# Side-chain replacements in a minibinder against SsgA

The target was the Streptomyces sporulation and cell division protein SsgA, from Propionibacteriales.

Target sequence: MTHALPLRLIDGTGAALRLTAELRYDAADPYAVDAVFHTGEPRGVRWVFARELLSEGLFRPTGEGDVHVSPLVDENGRAIVLIELRSPDGEAVLHAPAEGLATFLQSTYSIISPGEESGHVDLDLLVEELRRSSGPAL

Starting minibinder, 87 residues: SLKEELLELVDLLDKAVYTQSNSYFDAFKEKLIEIVEGFDKETAEKLKKYLLKLMKKLYPGKGGPEGKQKMEDLEDFIKELVKKKKN

Computed backbone of the complex, before any changes:
């Protein structure tokens, strides 16, 4: 499932550059949102976010590593989300419309509800392999 | 059950990797210690192999220095935990 989301990239002077993110969600990877940012590169720049991180970031500052997500209100009173990305090549600051992100997340919840992600992980082959090694007690 | 314990372990790993939250990393480590306690070395090695493969899928190596360091530290933890098993 894929949604296009218009964003603004904020440079070091505070100037905004418009870009589009393609947000993807697949039940095969129920914890993750796959994002491609179209910044002029032929295939865009790919990032993977925790769905939980994006969902929490709509309501409070969230993130302890390479990705920080925080709610903000712009000068027109519209709700946005500040997304801070750290990579080996530098740091980026993005402003995303909170409503658009929330709509996307709601669509993902119709596929797999929040908190039900582990029910969509199939470990049967792993369990069989481990039981053969340890015997029947496991 | 073993399946339920492994599902919880994988849930914690996914959350730790994607959020890069120290609390999820700590919870994953604690759960892994608990599970591996009952394993012989051969079984622990199989779980290690699976977890390291899963980590490469979840973290394709494009994060910044903080995320990369957390993943390297986790990999080292898993390797050391299994290395210490006797059989």
């Amino acid at each position: 499932m894929t949604h296009a989301l218009p964003l603004r990239l904020i440079d070091g002077t505070g100037a905004a550059l418009r870009l589009t993110a393609e947000l993807r969600y697949d039940a095969a990877d129920p914890y993750a949102v796959d994002a491609v940012f179209h910044t002029g590169e032929p295939r865009g720049v790919r990032w993977v976010f925790a769905r939980e991180l994006l969902s929490e970031g709509l309501f409070r500052p969230t993130g302890e590593g390479d990705v920080h997500v925080s709610p903000l209100v712009d000068e027109n009173g519209r709700a946005i989300v500040l997304i801070e990305l750290r990579s080996p090549d530098g740091e980026a600051v993005l402003h995303a419309p909170a409503e658009g992100l929330a709509t996307f997340l709601q669509s993902t919840y119709s596929i797999i509800s929040p908190g039900e992600e582990s029910g969509h992980v199939d470990l049967d082959l792993l369990v069989e392999e481990l039981r053969r090694s340890s015997g029947p007690a496991l | 059950s073993l399946k339920e314990e492994l599902l919880e372990l994988v849930d914690l790993l996914d959350k730790a990797v994607y959020t890069q939250s120290n609390s999820y990393f700590d919870a994953f480590k604690e759960k892994l210690i608990e599970i591996v306690e009952g394993f012989d070395k051969e079984t622990a090695e199989k779980l290690k192999k699976y977890l390291l493969k899963l980590m490469k899928k979840l973290y394709p190596g494009k994060g910044g220095p903080e995320g990369k360091q957390k993943m390297e530290d986790l990999e080292d933890f898993i390797k050391e935990l299994v290395k210490k098993k006797k059989n």

The site had two main parts. Binder helices 1 and 3 lay against a hydrophobic target stretch that included Leu123, Leu126, Val127 and Leu130. The end of helix 1, the binder's loops and the starts of helices 2 and 4 met a more polar surface formed by target Tyr31 and the acidic Asp29, Glu52, Glu64 and Asp66.

All structures were modelled, and all effects on binding were computed from them rather than measured. Each design was compared with the working design, meaning the best one so far.

## 1. T43Q

T43Q was predicted to be neutral for binding and was not kept. In binder helix 3, Thr43 had packed against target Leu130 and Ser133 and hydrogen-bonded to Ser134. Glutamine touched all three and bonded to the Leu130 backbone instead, apparently an even exchange.

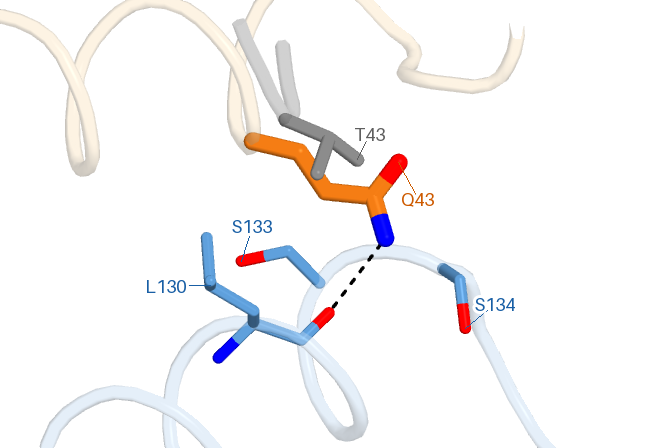
T43Q beside target Leu130, Ser133 and Ser134, with the old side chain gray, the new one orange and target residues blue. Here and below, any dashes link polar atoms that lie close in one sampled model; a bond that most other predictions lack is treated as absent in the text.

## 2. K46R

In our computational screen, K46R was predicted to weaken binding. Lys46, in binder helix 3, lay against target Glu129 and Ser133, hydrogen-bonding to the serine. The arginine design could not be placed reliably, which suggested that positive charge alone was insufficient here.

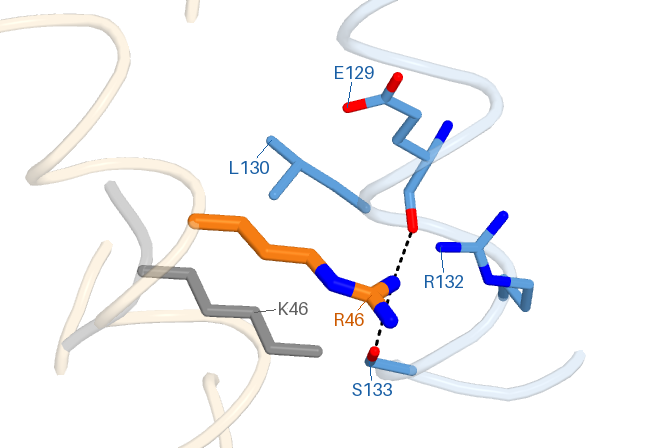
K46R with target Glu129, Leu130, Arg132 and Ser133.

## 3. Y50F

Relative to the working design, Y50F made the modelled interaction weaker. Tyr50 of binder helix 3 rested on target Leu123 and Leu126. Phenylalanine lacks only the hydroxyl, yet no dependable binding geometry emerged. The packing contacts did not explain this loss.

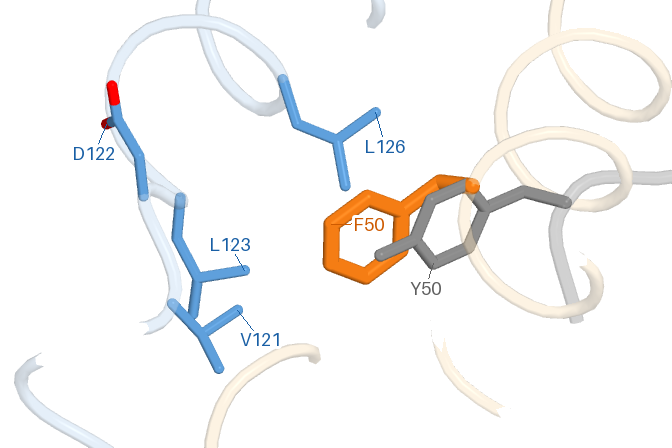
Y50F with target Val121, Asp122, Leu123 and Leu126.

## 4. G64R

G64R was predicted to be unfavorable for binding. The binder's loop backbone at Gly64 hydrogen-bonded to target Asp66 and Arg86, whereas the variant's placement was uncertain. Glycine permits unusual backbone angles, so arginine may have distorted the loop or been repelled by target Arg86.

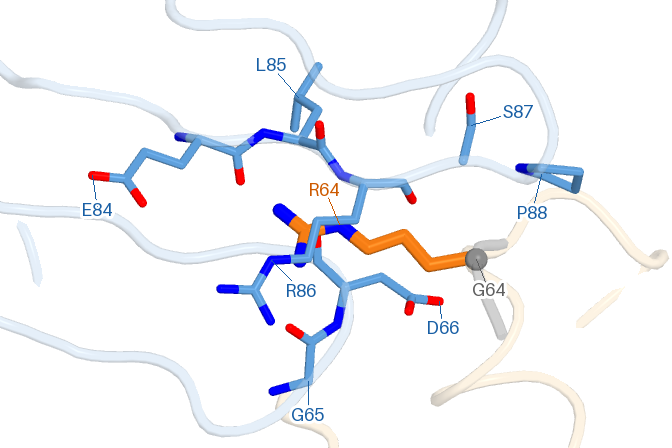
G64R laid onto the earlier design's pose, near target Asp66, Arg86 and Pro88.

## 5. S21K

The screen predicted that S21K would weaken binding. Binder loop residue Ser21 only grazed target Glu64. Although lysine could in principle pair with that acid, no well-defined complex was obtained, and the cause remained unclear.

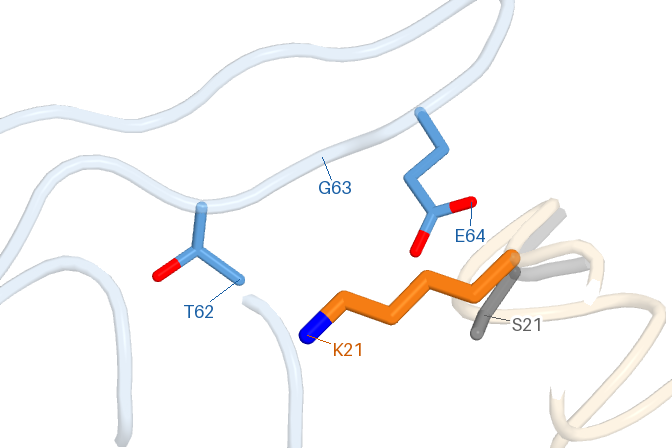
S21K laid onto the earlier design's pose, near target Thr62, Gly63 and Glu64.

## 6. D11H

Compared with the working design, D11H left the predicted interaction about as strong and was not adopted. Asp11 in binder helix 1 had packed against and hydrogen-bonded to target Tyr31. Histidine made no persistent contact, and binder Gln20 lost its bonds to target Asp66, suggesting that these interactions were dispensable.

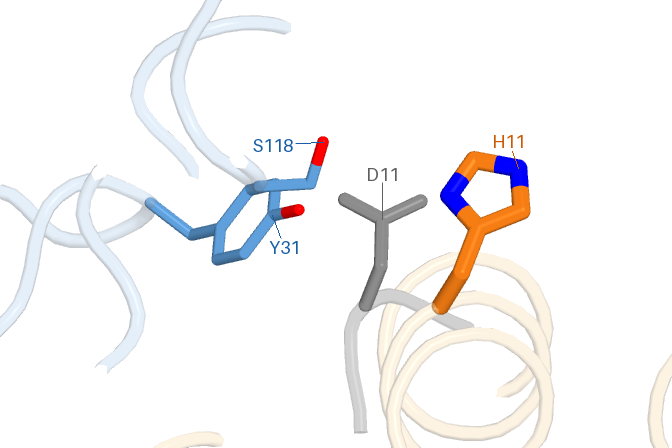
D11H with target Tyr31 and Ser118.

## 7. K46G

K46G was computed to be unfavorable for binding. It removed the binder side chain that met target Glu129 and Ser133, leaving the complex poorly defined. Glycine can also destabilize helices, but since arginine fared worse too, lysine's particular fit probably mattered.

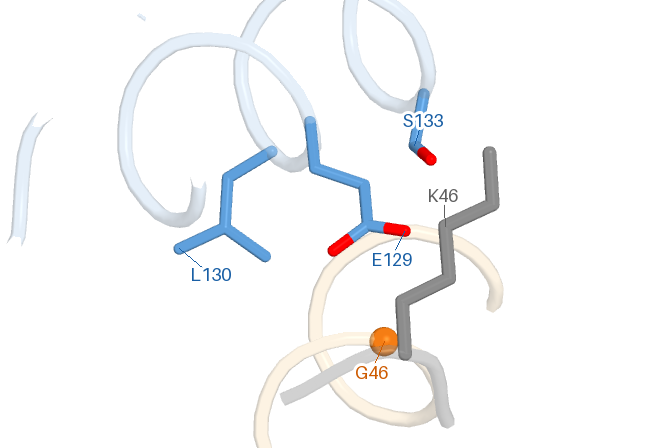
K46G with target Glu129, Leu130 and Ser133.

## 8. L2Q

In our screen, L2Q was predicted to weaken binding. Leu2, at the start of binder helix 1, touched target Leu138. The variant had no reliable docked arrangement, perhaps because a polar amide substituted poorly in this hydrophobic contact.

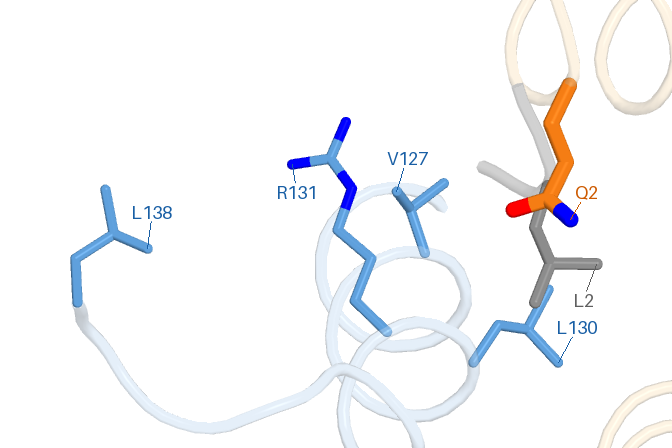
L2Q with target Val127, Leu130, Arg131 and Leu138.

## 9. K3R

Relative to the working design, K3R made the computed interaction weaker. Lys3 of binder helix 1 formed a salt bridge with target Asp124 and leaned on Val127. Arginine preserved the charge, but the binder's position became uncertain. Its broader guanidinium group may have fitted less well.

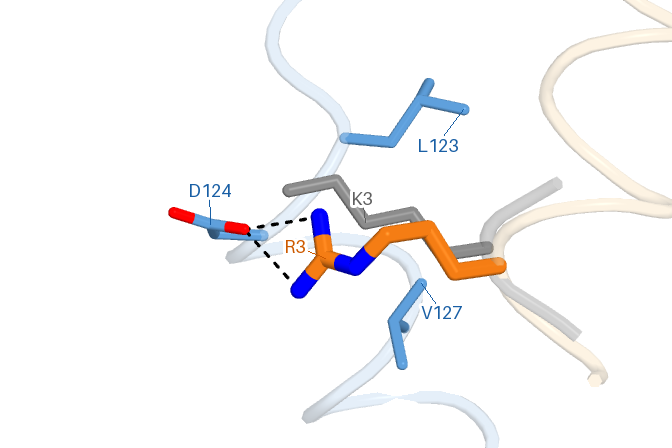
K3R with target Leu123, Asp124 and Val127.

## 10. S21L

S21L was predicted to be unfavorable for binding. Like lysine, leucine at this binder loop position near target Glu64 gave no trustworthy complex. With both a charged and a hydrophobic replacement disfavored, serine's small size or its influence on loop shape seemed important.

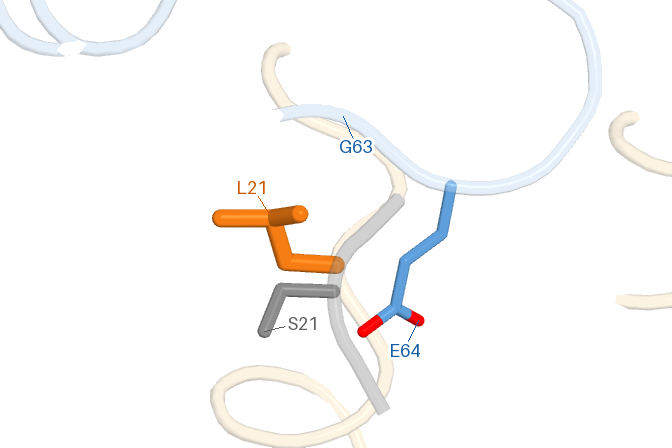
S21L with target Gly63 and Glu64.

## 11. E42K

In our screen, E42K was predicted to strengthen binding, and it entered the working design. Glu42 in binder helix 3 had scarcely reached target Ser133, whereas lysine packed against it. That serine's hydrogen bond also moved from binder Lys46 to Thr43. The charge reversal may have suited the generally acidic site, although no new salt bridge appeared.

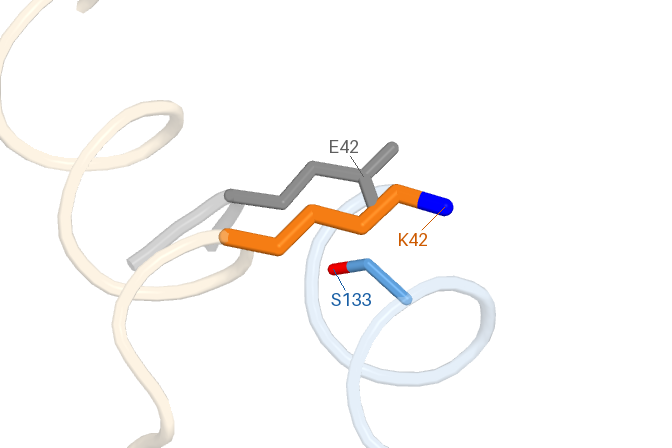
E42K with target Ser133.

## 12. G63I

Relative to the working design, G63I made the predicted interaction much stronger and was carried forward. Like glycine, isoleucine in this binder loop only brushed target Asp66 and Pro88. Nearby, however, binder Lys62 gained a salt bridge with target Asp89, and binder Pro65 settled against target Arg86. The branched residue may have acted indirectly, restricting the loop to a favorable shape.

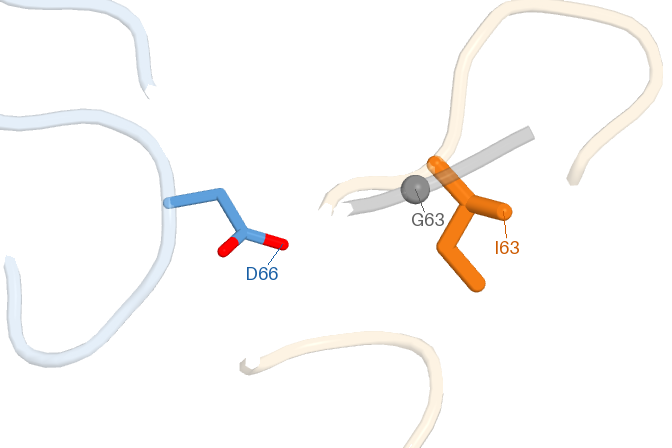
G63I with target Asp66.

## 13. Y24W

Y24W was predicted to be strongly unfavorable for binding. Tyr24 in binder helix 2 packed against target Glu52 and hydrogen-bonded to it, while tryptophan held no stable contact. Binder Lys15 and Thr19 also lost touch with target Tyr31 and Ala50, respectively. The bulkier indole probably could not reproduce tyrosine's bonding geometry.

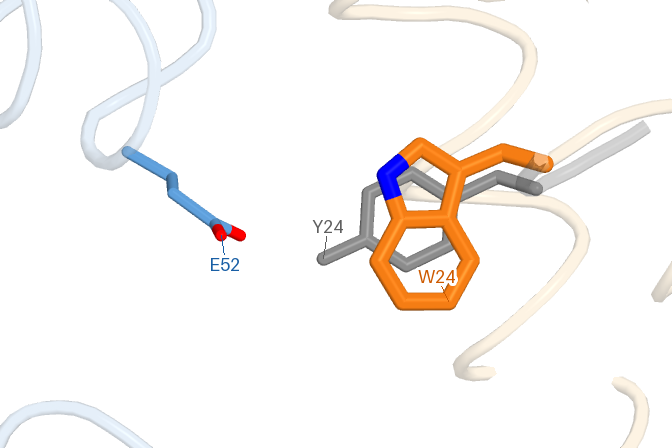
Y24W with target Glu52.

## 14. D14I

The screen predicted that D14I would strengthen binding, and it was retained. Asp14 in binder helix 1 had touched target Tyr31 while lying close to the like-charged target Asp29. Isoleucine kept the ring contact without the charge, and binder Leu7 gained packing against target Ser118. Relief of repulsion was a plausible explanation.

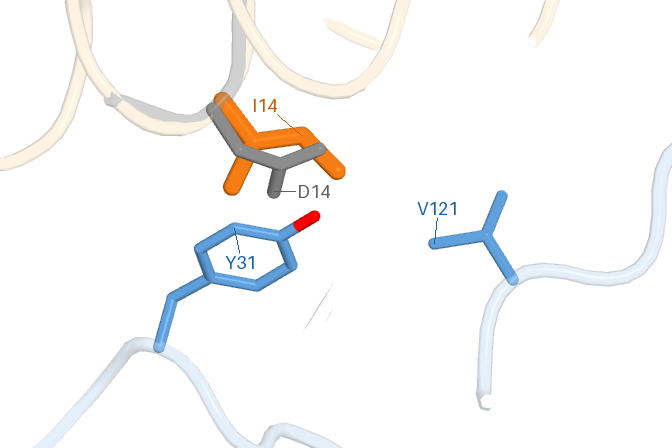
D14I with target Tyr31 and Val121.

## 15. I63V

Against the working design, I63V made the modelled interaction neither clearly stronger nor weaker, so binder Ile63 stayed. Valine made the same glancing contacts with target Asp66 and Pro88. Both residues are beta-branched, consistent with a role in shaping the loop.

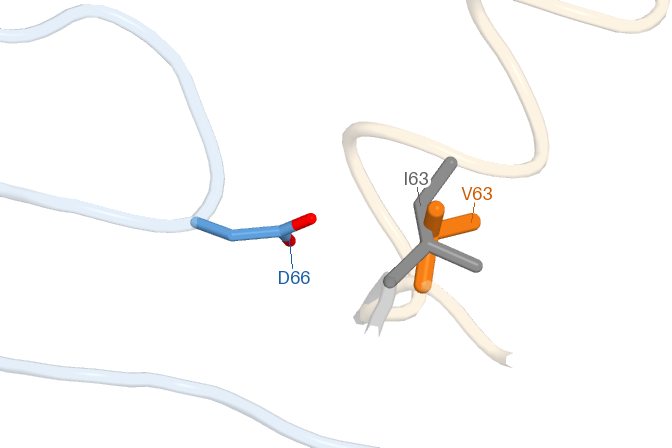
I63V with target Asp66.

## 16. Y18V

Y18V was computed to be highly unfavorable for binding. Tyr18 in binder helix 1 hydrogen-bonded to target Asp29 and nestled among Tyr31, Ala32, Val48 and Ala50. Valine reached only Tyr31 and Ala50, probably leaving this patch underfilled. A new salt bridge between binder Lys57 and target Asp29 did not compensate.

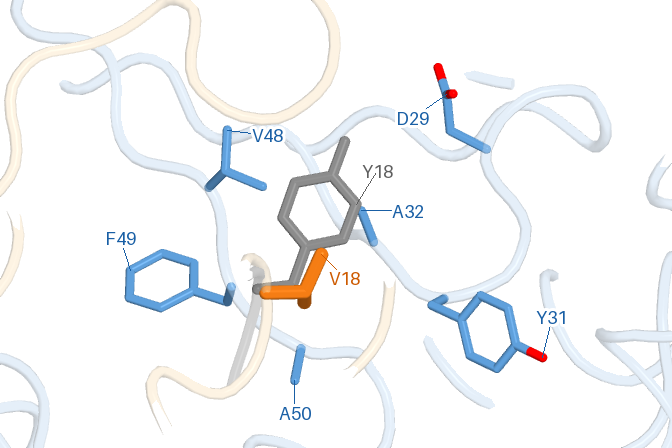
Y18V with target Asp29, Tyr31, Ala32, Val48, Phe49 and Ala50.

## 17. D11V

In our screen, D11V was predicted to leave binding essentially unchanged and was not kept. Valine preserved the binder's packing against target Tyr31 and Ser118 but lost the hydrogen bond to Tyr31. As with histidine, that bond appeared to contribute little.

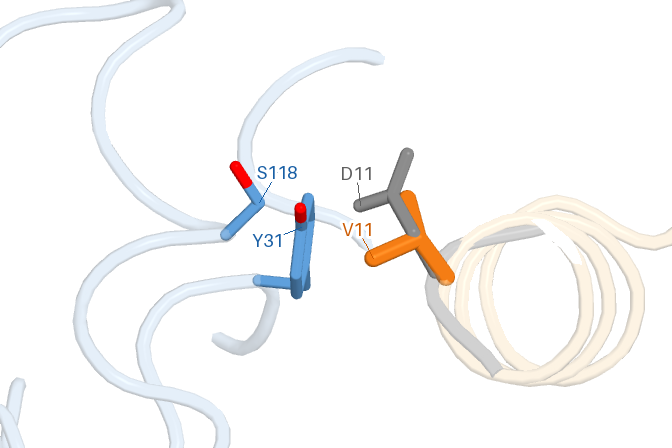
D11V with target Tyr31 and Ser118.

## The final design and what the target favored

The best design carried D14I/E42K/G63I and was predicted to bind far better than the start.

Final sequence: SLKEELLELVDLLIKAVYTQSNSYFDAFKEKLIEIVEGFDKKTAEKLKKYLLKLMKKLYPGKIGPEGKQKMEDLEDFIKELVKKKKN

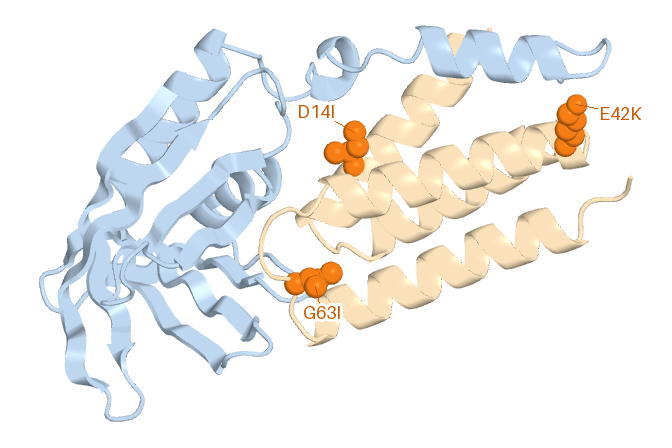
The final complex, with the target pale blue, the binder pale orange and the D14I/E42K/G63I side chains as orange spheres.

On the polar surface, the predictions favored tyrosines at binder positions 18 and 24, combining packing with hydrogen bonds to target Asp29 and Glu52, respectively. They preferred isoleucine to an acid at binder position 14, while position 11 tolerated varied chemistry. In the binder's loops, they favored a beta-branched residue at 63, glycine at 64 and serine at 21.

Along the target's hydrophobic stretch, the predictions favored keeping binder Leu2 and Tyr50, with lysines at 3, 42 and 46 near its polar edges, although Leu2 and Lys42 were not among the final model's contacts. They argued against enlarging binder residues 21 or 64, shortening Tyr18 or Lys46, and assuming that similar residues were interchangeable: K3R, K46R, Y50F and Y24W all weakened predicted binding.